# Substitutions in a minibinder against glucans biosynthesis protein D

The target is glucans biosynthesis protein D from Gammaproteobacteria.

Target sequence: MNTNPEKWARRFAVDFVGGDLKAAAPKGIEPVITLSSGEAKQIEILYIEPIDGYRIQFDWYPTSDSTDPVDMRMYLRCQGDAISETWLYQYFPPAPDKRQYVDDRVMS

Starting binder: RLFRFSPNRKFSIAKEFERVSNVGGRPLWRFVSATATVFDLRTGTSRTQPVDDDAYRGFYYYDDDEDDLQNFLIRISPAVLSQ

Predicted starting complex, target first:
């Protein structure tokens, strides 16, 4: 099982903009993430001043060798109420032999 | 009349990164792609569309360098301007 953060992972950084988000920020904004497979780790919320928006960032880790699509849903909640539309995404993970570190900066 | 086309829309921008190294306990991320989702509150529908991210090919950042990520990702979120 792959629970080690040093393993291969795919990071998603999703930016939400809109007036309702800024008004809710003093009360706390909480991400809600649902995945059909794998695990979300390193979940963070960042305010992005130039767009007056919020970024929700998480790292997706595989829990199997499957290449089946991963259905991802995420929305923002404030005091128990949904305050954003639901981000929907279908991620297609690579085959296990492609889930390895490849630092191609040296190929420039 | 629905010529008030902008104020009733919300959108999200998703940026994907792949971890490509963890030398010395410093995770390194590479940009893969960006996708915008536009929610049209007038019609209750949404559309996902790619953004022009060719200029961001080859962007990398270390996990412990928050300024580079925030500043760089702001520069590569042009979908806000195209809607």
């Amino acid at each position: 099982m792959n629970t080690n953060p040093e393993k291969w992972a795919r990071r998603f950084a999703v930016d939400f903009v809109g007036g309702d988000l800024k008004a809710a920020a003093p009360k706390g904004i909480e991400p809600v993430i649902t995945l059909s497979s794998g695990e979300a780790k390193q979940i963070e919320i960042l305010y992005i001043e130039p767009i007056d928006g919020y970024r929700i960032q998480f790292d997706w880790y595989p829990t199997s060798d499957s290449t089946d699509p991963v259905d991802m849903r995420m929305y923002l909640r404030c005091q128990g109420d949904a305050i954003s539309e639901t981000w929907l995404y279908q991620y297609f993970p690579p085959a296990p032999d492609k889930r390895q570190y490849v630092d191609d900066r040296v190929m420039s | 009349r629905l010529f008030r086309f902008s104020p009733n829309r919300k959108f999200s921008i998703a940026k994907e990164f792949e971890r490509v190294s963890n030398v010395g306990g410093r995770p390194l991320w590479r940009f893969v792609s960006a996708t915008a989702t536009v929610f049209d509150l007038r019609t209750g529908t949404s559309r996902t569309q790619p953004v022009d991210d060719d200029a961001y090919r080859g962007f990398y950042y270390y996990d412990d360098d928050e300024d580079d990520l925030q500043n760089f990702l702001i520069r590569i979120s042009p979908a806000v301007l195209s809607q």

All structures and outcomes here are computed predictions, not measurements.

## I13F and L28R

Problem: Do I13F and L28R weaken the starting binder, the first parent?

Solution: Yes, predicted binding is weaker. Binder I13 makes a backbone hydrogen bond with target D15, and binder L28 rests against target R105. The mutant cannot be placed reliably. Arginine might repel R105, but neither substitution is tested alone.

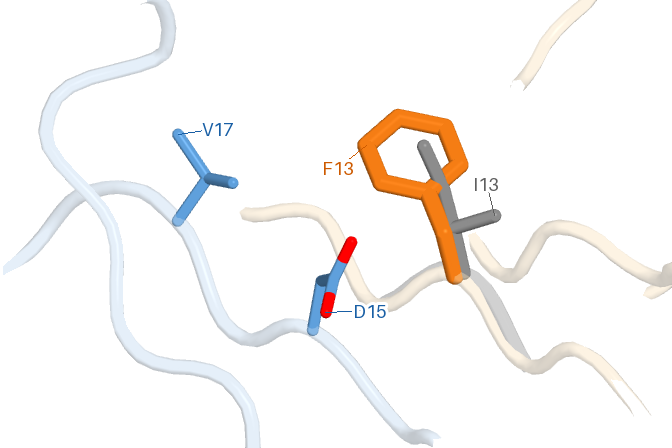
I13F near target D15 and V17, with the old side chain gray, the new one orange and target residues blue. Only one of the repeated predictions is pictured each time, with dashes for its possible hydrogen bonds; some don't hold up in repeat predictions, and the text doesn't count them.

## A14D, E16F and W29D

Problem: Would A14D, E16F and W29D improve on the parent?

Solution: No, a large setback is predicted. Binder A14 touches target W87, E16 forms a salt bridge with target R10, and W29 lies against target A9, R11 and D59. No dependable complex emerges, plausibly because the salt bridge disappears and two packing residues become acidic.

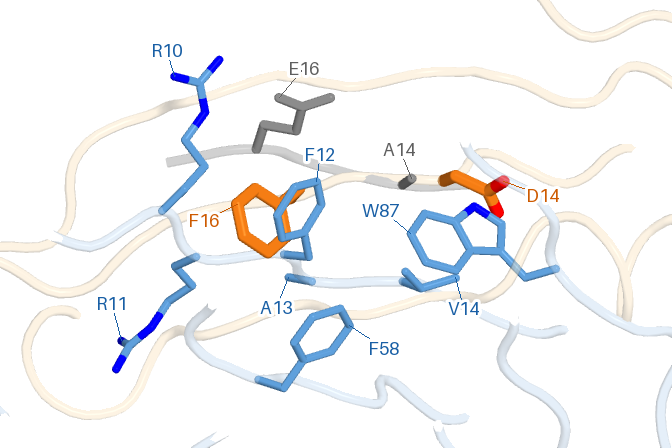
E16F and A14D overlaid on the parent's pose, near target R10, F12, V14 and W87.

## A14I and Y62M

Problem: Is A14I with Y62M positive, negative or null for affinity?

Solution: Strongly negative, the prediction says. Binder A14 sits against target W87, whereas binder Y62 only grazes target R105. The mutant's placement is uncertain. Branched isoleucine may crowd a space suited to alanine, though Y62M could contribute.

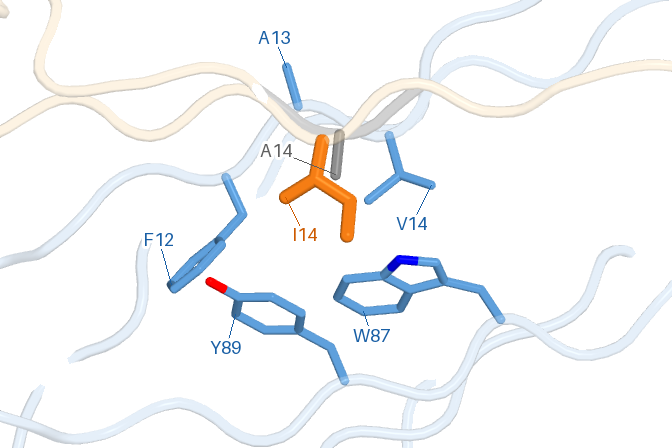
A14I among target F12, V14, W87 and Y89.

## F17Q

Problem: Can I order F17Q without worrying about losing binding?

Solution: No, binding is expected to drop. Binder F17 both packs against target R11 and hydrogen-bonds to its backbone. The mutant's contacts are unresolved, but glutamine could still make that bond, so losing the flat ring against arginine is the likelier cost.

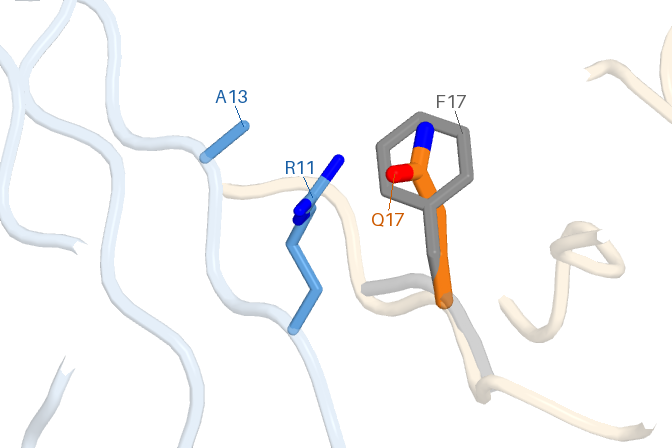
F17Q beside target R11 and A13.

## K15G

Problem: Might K15G make this a weaker binder?

Solution: Yes, it is modelled as weaker. Binder K15 pairs with the backbone of target A13 and forms a salt bridge with target D15. Glycine removes the charge and may loosen the strand, although there is no trustworthy mutant complex to confirm this.

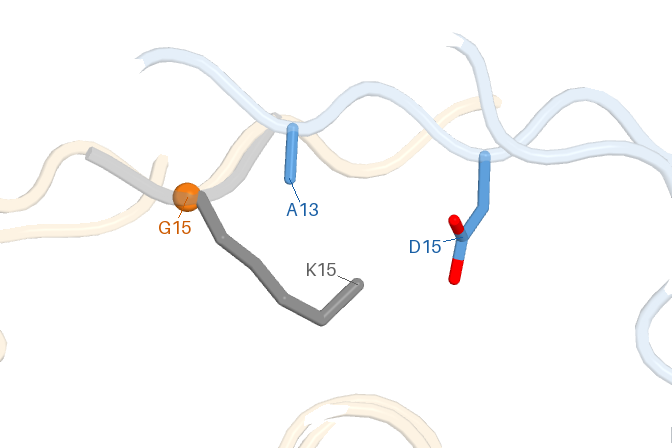
K15G beside target A13 and D15.

## A14D and E16D

Problem: Would swapping the parent for the A14D, E16D mutant help?

Solution: No, it is a major predicted setback. Binder A14 meets target W87, while binder E16 reaches target R10, F12 and Y89. The new arrangement is unclear. Charge may be unwelcome beside the tryptophan, and the shorter acid at 16 may miss its partners.

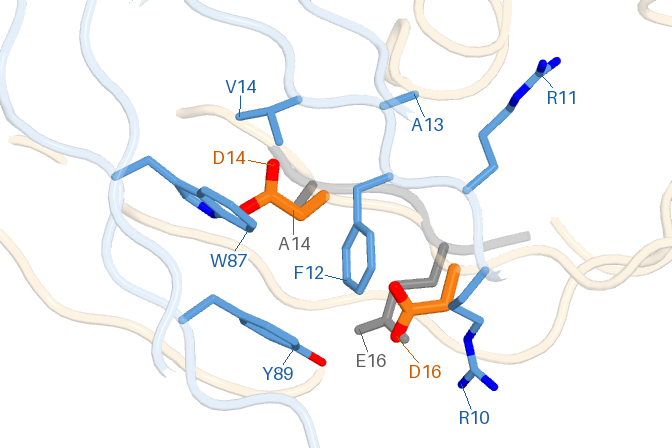
E16D and A14D overlaid on the parent's pose, near target R10, F12, W87 and Y89.

## S21A

Problem: How does S21A rate for affinity: positive, negative or null?

Solution: Positive, by a large predicted margin. Either residue only brushes the target, near Y101. However, neighboring binder N22 gives up packing against target Y101, settles against D103 and gains backbone hydrogen bonds with V102 and D104. Alanine may favor a conformation that extends the backbone pairing. This mutant becomes the parent.

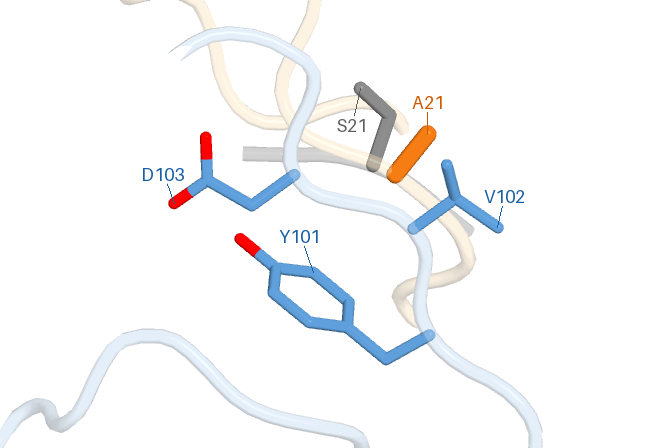
S21A near target Y101, V102 and D103.

## F5R, K10R and K15G

Problem: Can I order F5R, K10R and K15G together without losing binding?

Solution: Yes, predicted binding improves. Binder position 5 makes no lasting contact either way. Binder R10 keeps lysine's salt bridge to target E85 and adds packing there, while binder T37 gains contact with target W87. Binder G15 retains backbone pairing with target A13, losing both attraction to target D15 and possible repulsion from target R55.

Since K15G alone hurts the starting design, the other substitutions or the S21A background may compensate. All three carry forward.

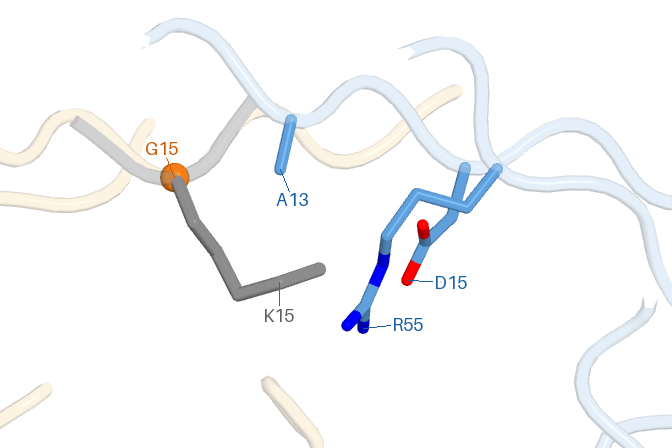
K15G near target A13, D15 and R55.

## F39D

Problem: Does F39D make the parent a weaker binder?

Solution: Yes, far weaker by prediction. Binder F39 covers target E85, T86 and W87. Aspartate loses that packing and puts negative charge beside E85, probably repelling it. The binder shifts, and its N22 loses the backbone bonds to target V102 and D104.

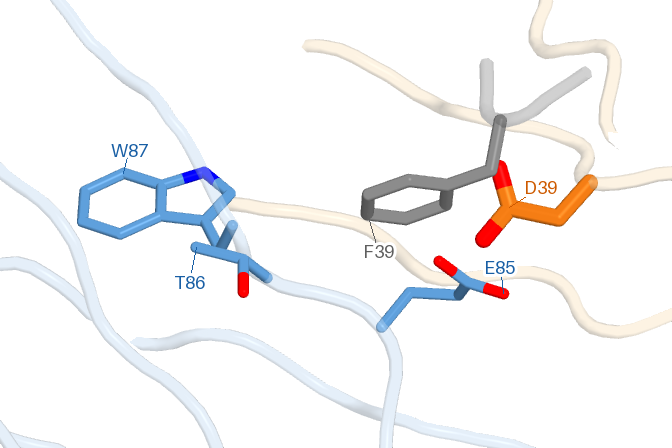
F39D beside target E85, T86 and W87.

## R1F, R19D and N22H

Problem: Would R1F, R19D and N22H together be an improvement?

Solution: No, they bring a severe computed setback. Binder R1 has no steady contact, but R19 hydrogen-bonds to target K7, A9 and Y61, and N22 to target V102, D104 and R105. The mutant has no convincing placement, perhaps because these two networks are disturbed.

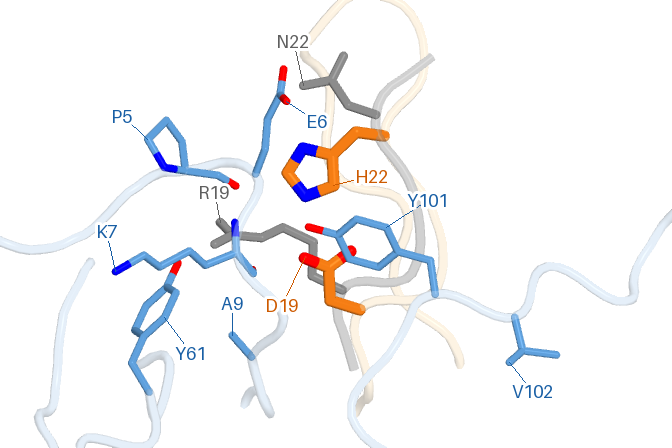
N22H and R19D near target K7, A9, Y61, Y101 and V102.

## F72A and L73F

Problem: Is F72A with L73F positive, negative or null for affinity?

Solution: Sharply negative, as modelled. Binder position 72 loses its backbone hydrogen bond to target R55, and position 73 trades packing against target P50 for glancing contact with D15 and R55. The binder shifts, and its E18 leaves target W8. Reshaping the helix may therefore disturb the strand too.

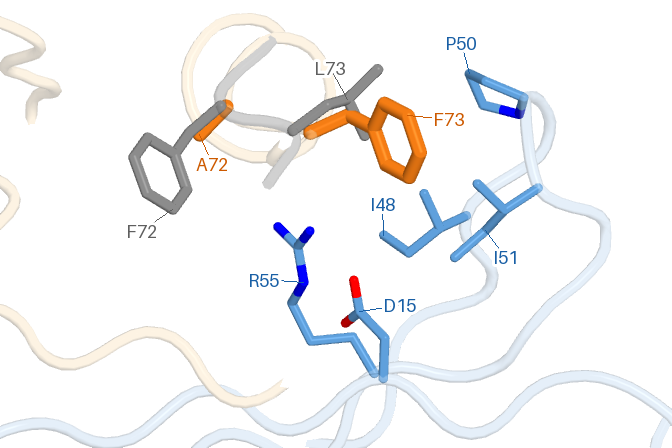
L73F and F72A near target D15, P50 and R55.

## F39M

Problem: Can I order F39M and count on keeping binding?

Solution: No, predicted binding falls. Methionine keeps the contact with target E85 but not T86 or W87, and binder T37 also loses W87. A flexible hydrophobic chain seems unable to replace the broad aromatic ring.

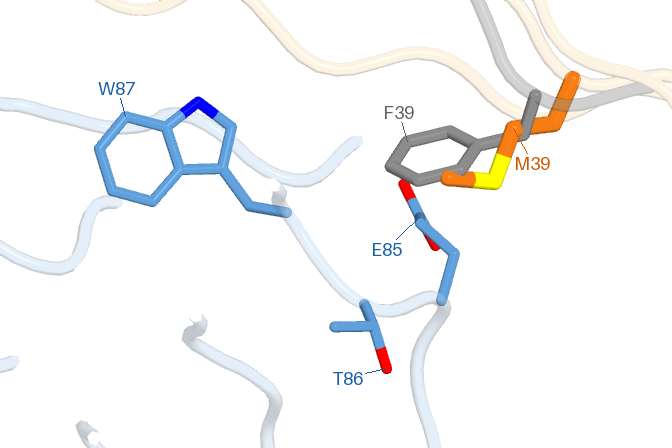
F39M beside target E85, T86 and W87.

## D68A and I74T

Problem: Might D68A with I74T weaken the binder?

Solution: No, it is predicted to be stronger. Binder position 68 has no steady contact before or after, while T74 rests against target P50, unlike the parent's isoleucine. Binder F11 gains backbone pairing with target V17, and binder R10 meets target G18 and G19. These gains may outweigh losing the salt bridge to target E85 and binder T37's contact with target W87. Both substitutions carry forward, their separate effects unknown.

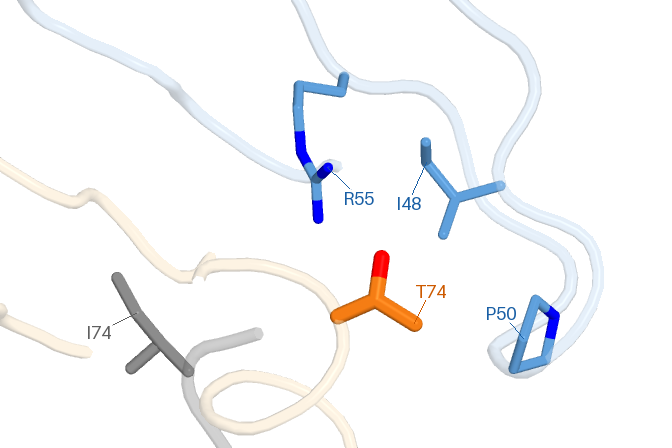
I74T near target I48, P50 and R55, with the old binder overlaid on the new pose.

## N22D and S77A

Problem: Would switching to the N22D, S77A mutant improve the design?

Solution: No, a setback is expected. Binder D22 keeps the backbone bonds and gains a salt bridge to target K7, but loses the hydrogen bond to target R105 and sits near acidic D103. Binder A77 loses serine's hydrogen bond to target D15 and only skims I51. Either substitution could be responsible.

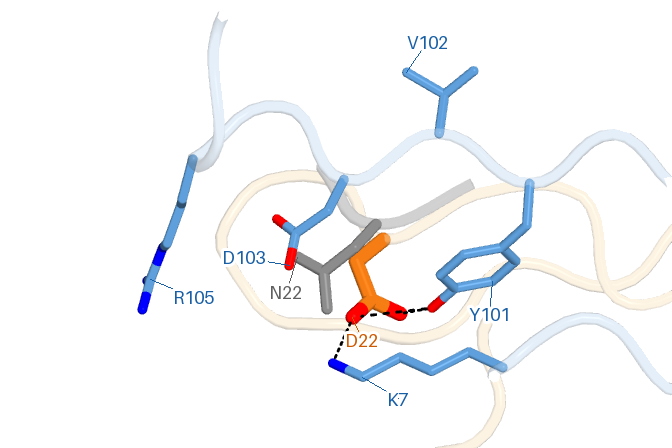
N22D among target K7, Y101, V102, D103 and R105.

## A21W, N22Y and L81M

Problem: How do A21W, N22Y and L81M together rate for affinity?

Solution: Strongly negative, by prediction. Binder position 21 moves from target V102 to P5 and Y101. Binder Y22 loses asparagine's hydrogen bonds, and M81 loses leucine's contacts with target V17 and I51. The binder shifts, possibly because two adjacent bulky rings obstruct backbone pairing.

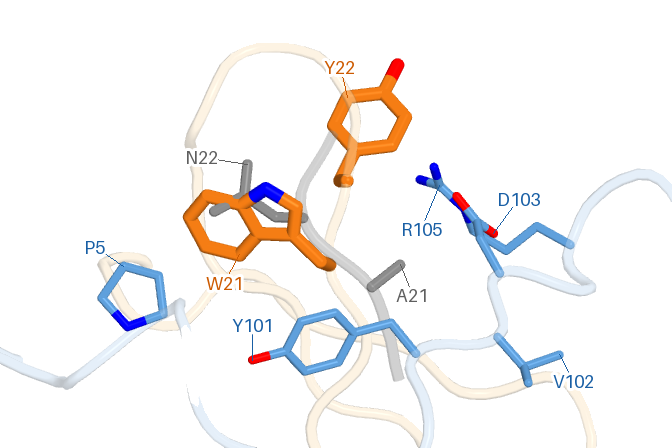
N22Y and A21W near target P5, Y101, V102 and D103.

## N22R, V32E and L73E

Problem: Can I order N22R, V32E and L73E without risking binding?

Solution: No, computed binding drops steeply. Binder R22 abandons the target's Y101–R105 loop for a salt bridge with target E6. Binder E32 still touches target R10, but E73 loses leucine's contact with target R55. The new charge pair apparently cannot repay these losses.

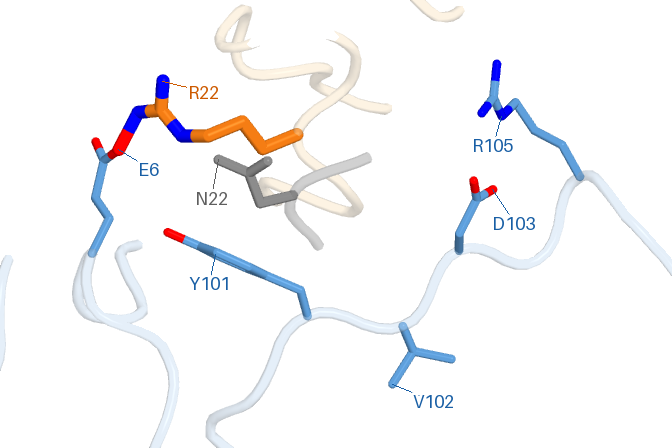
N22R near target E6, Y101, V102, D103 and R105.

## What the target wants from a binder

The best design combines F5R, K10R, K15G, S21A, D68A and I74T, and is predicted to bind far better than the start.

Final sequence: RLFRRSPNRRFSIAGEFERVANVGGRPLWRFVSATATVFDLRTGTSRTQPVDDDAYRGFYYYDDDEDALQNFLTRISPAVLSQ

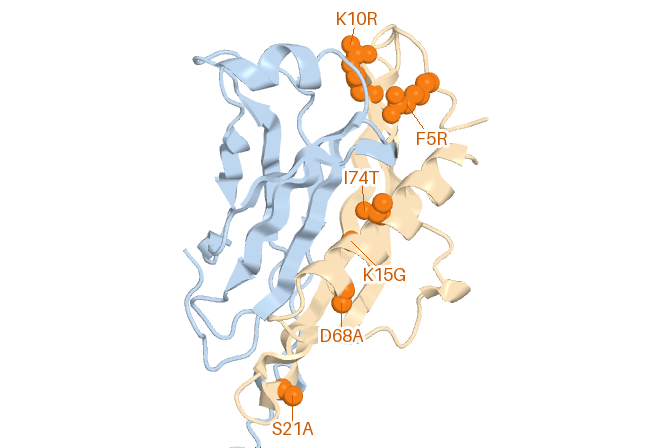
The final complex, with the target pale blue, the binder pale orange and side chains that differ from the start as orange spheres.

The predictions favor a binder strand, residues 11–22, whose backbone pairs with target A9–V17 and continues onto V102 and D104. Single substitutions support alanine over serine at binder position 21, phenylalanine at 17 against target R11, and phenylalanine at 39 against target E85 and T86. Position 15 depends on context: glycine is unfavorable alone but tolerated in combination.

Combined substitutions give less direct support for small alanine at binder position 14, glutamate at 16 to reach target R10, hydrogen-bonding arginine at 19 and asparagine at 22, and tryptophan at 29 for packing. On the binder's helix, the favored design places L73, T74 and L81 against target R55, P50 and I51 respectively, with S77 hydrogen-bonding to target D15.

The predictions disfavor acid at binder position 39 and, more tentatively, bulk or charge at 14, large rings at 21 and 22, and new salt bridges that come at the expense of backbone pairing.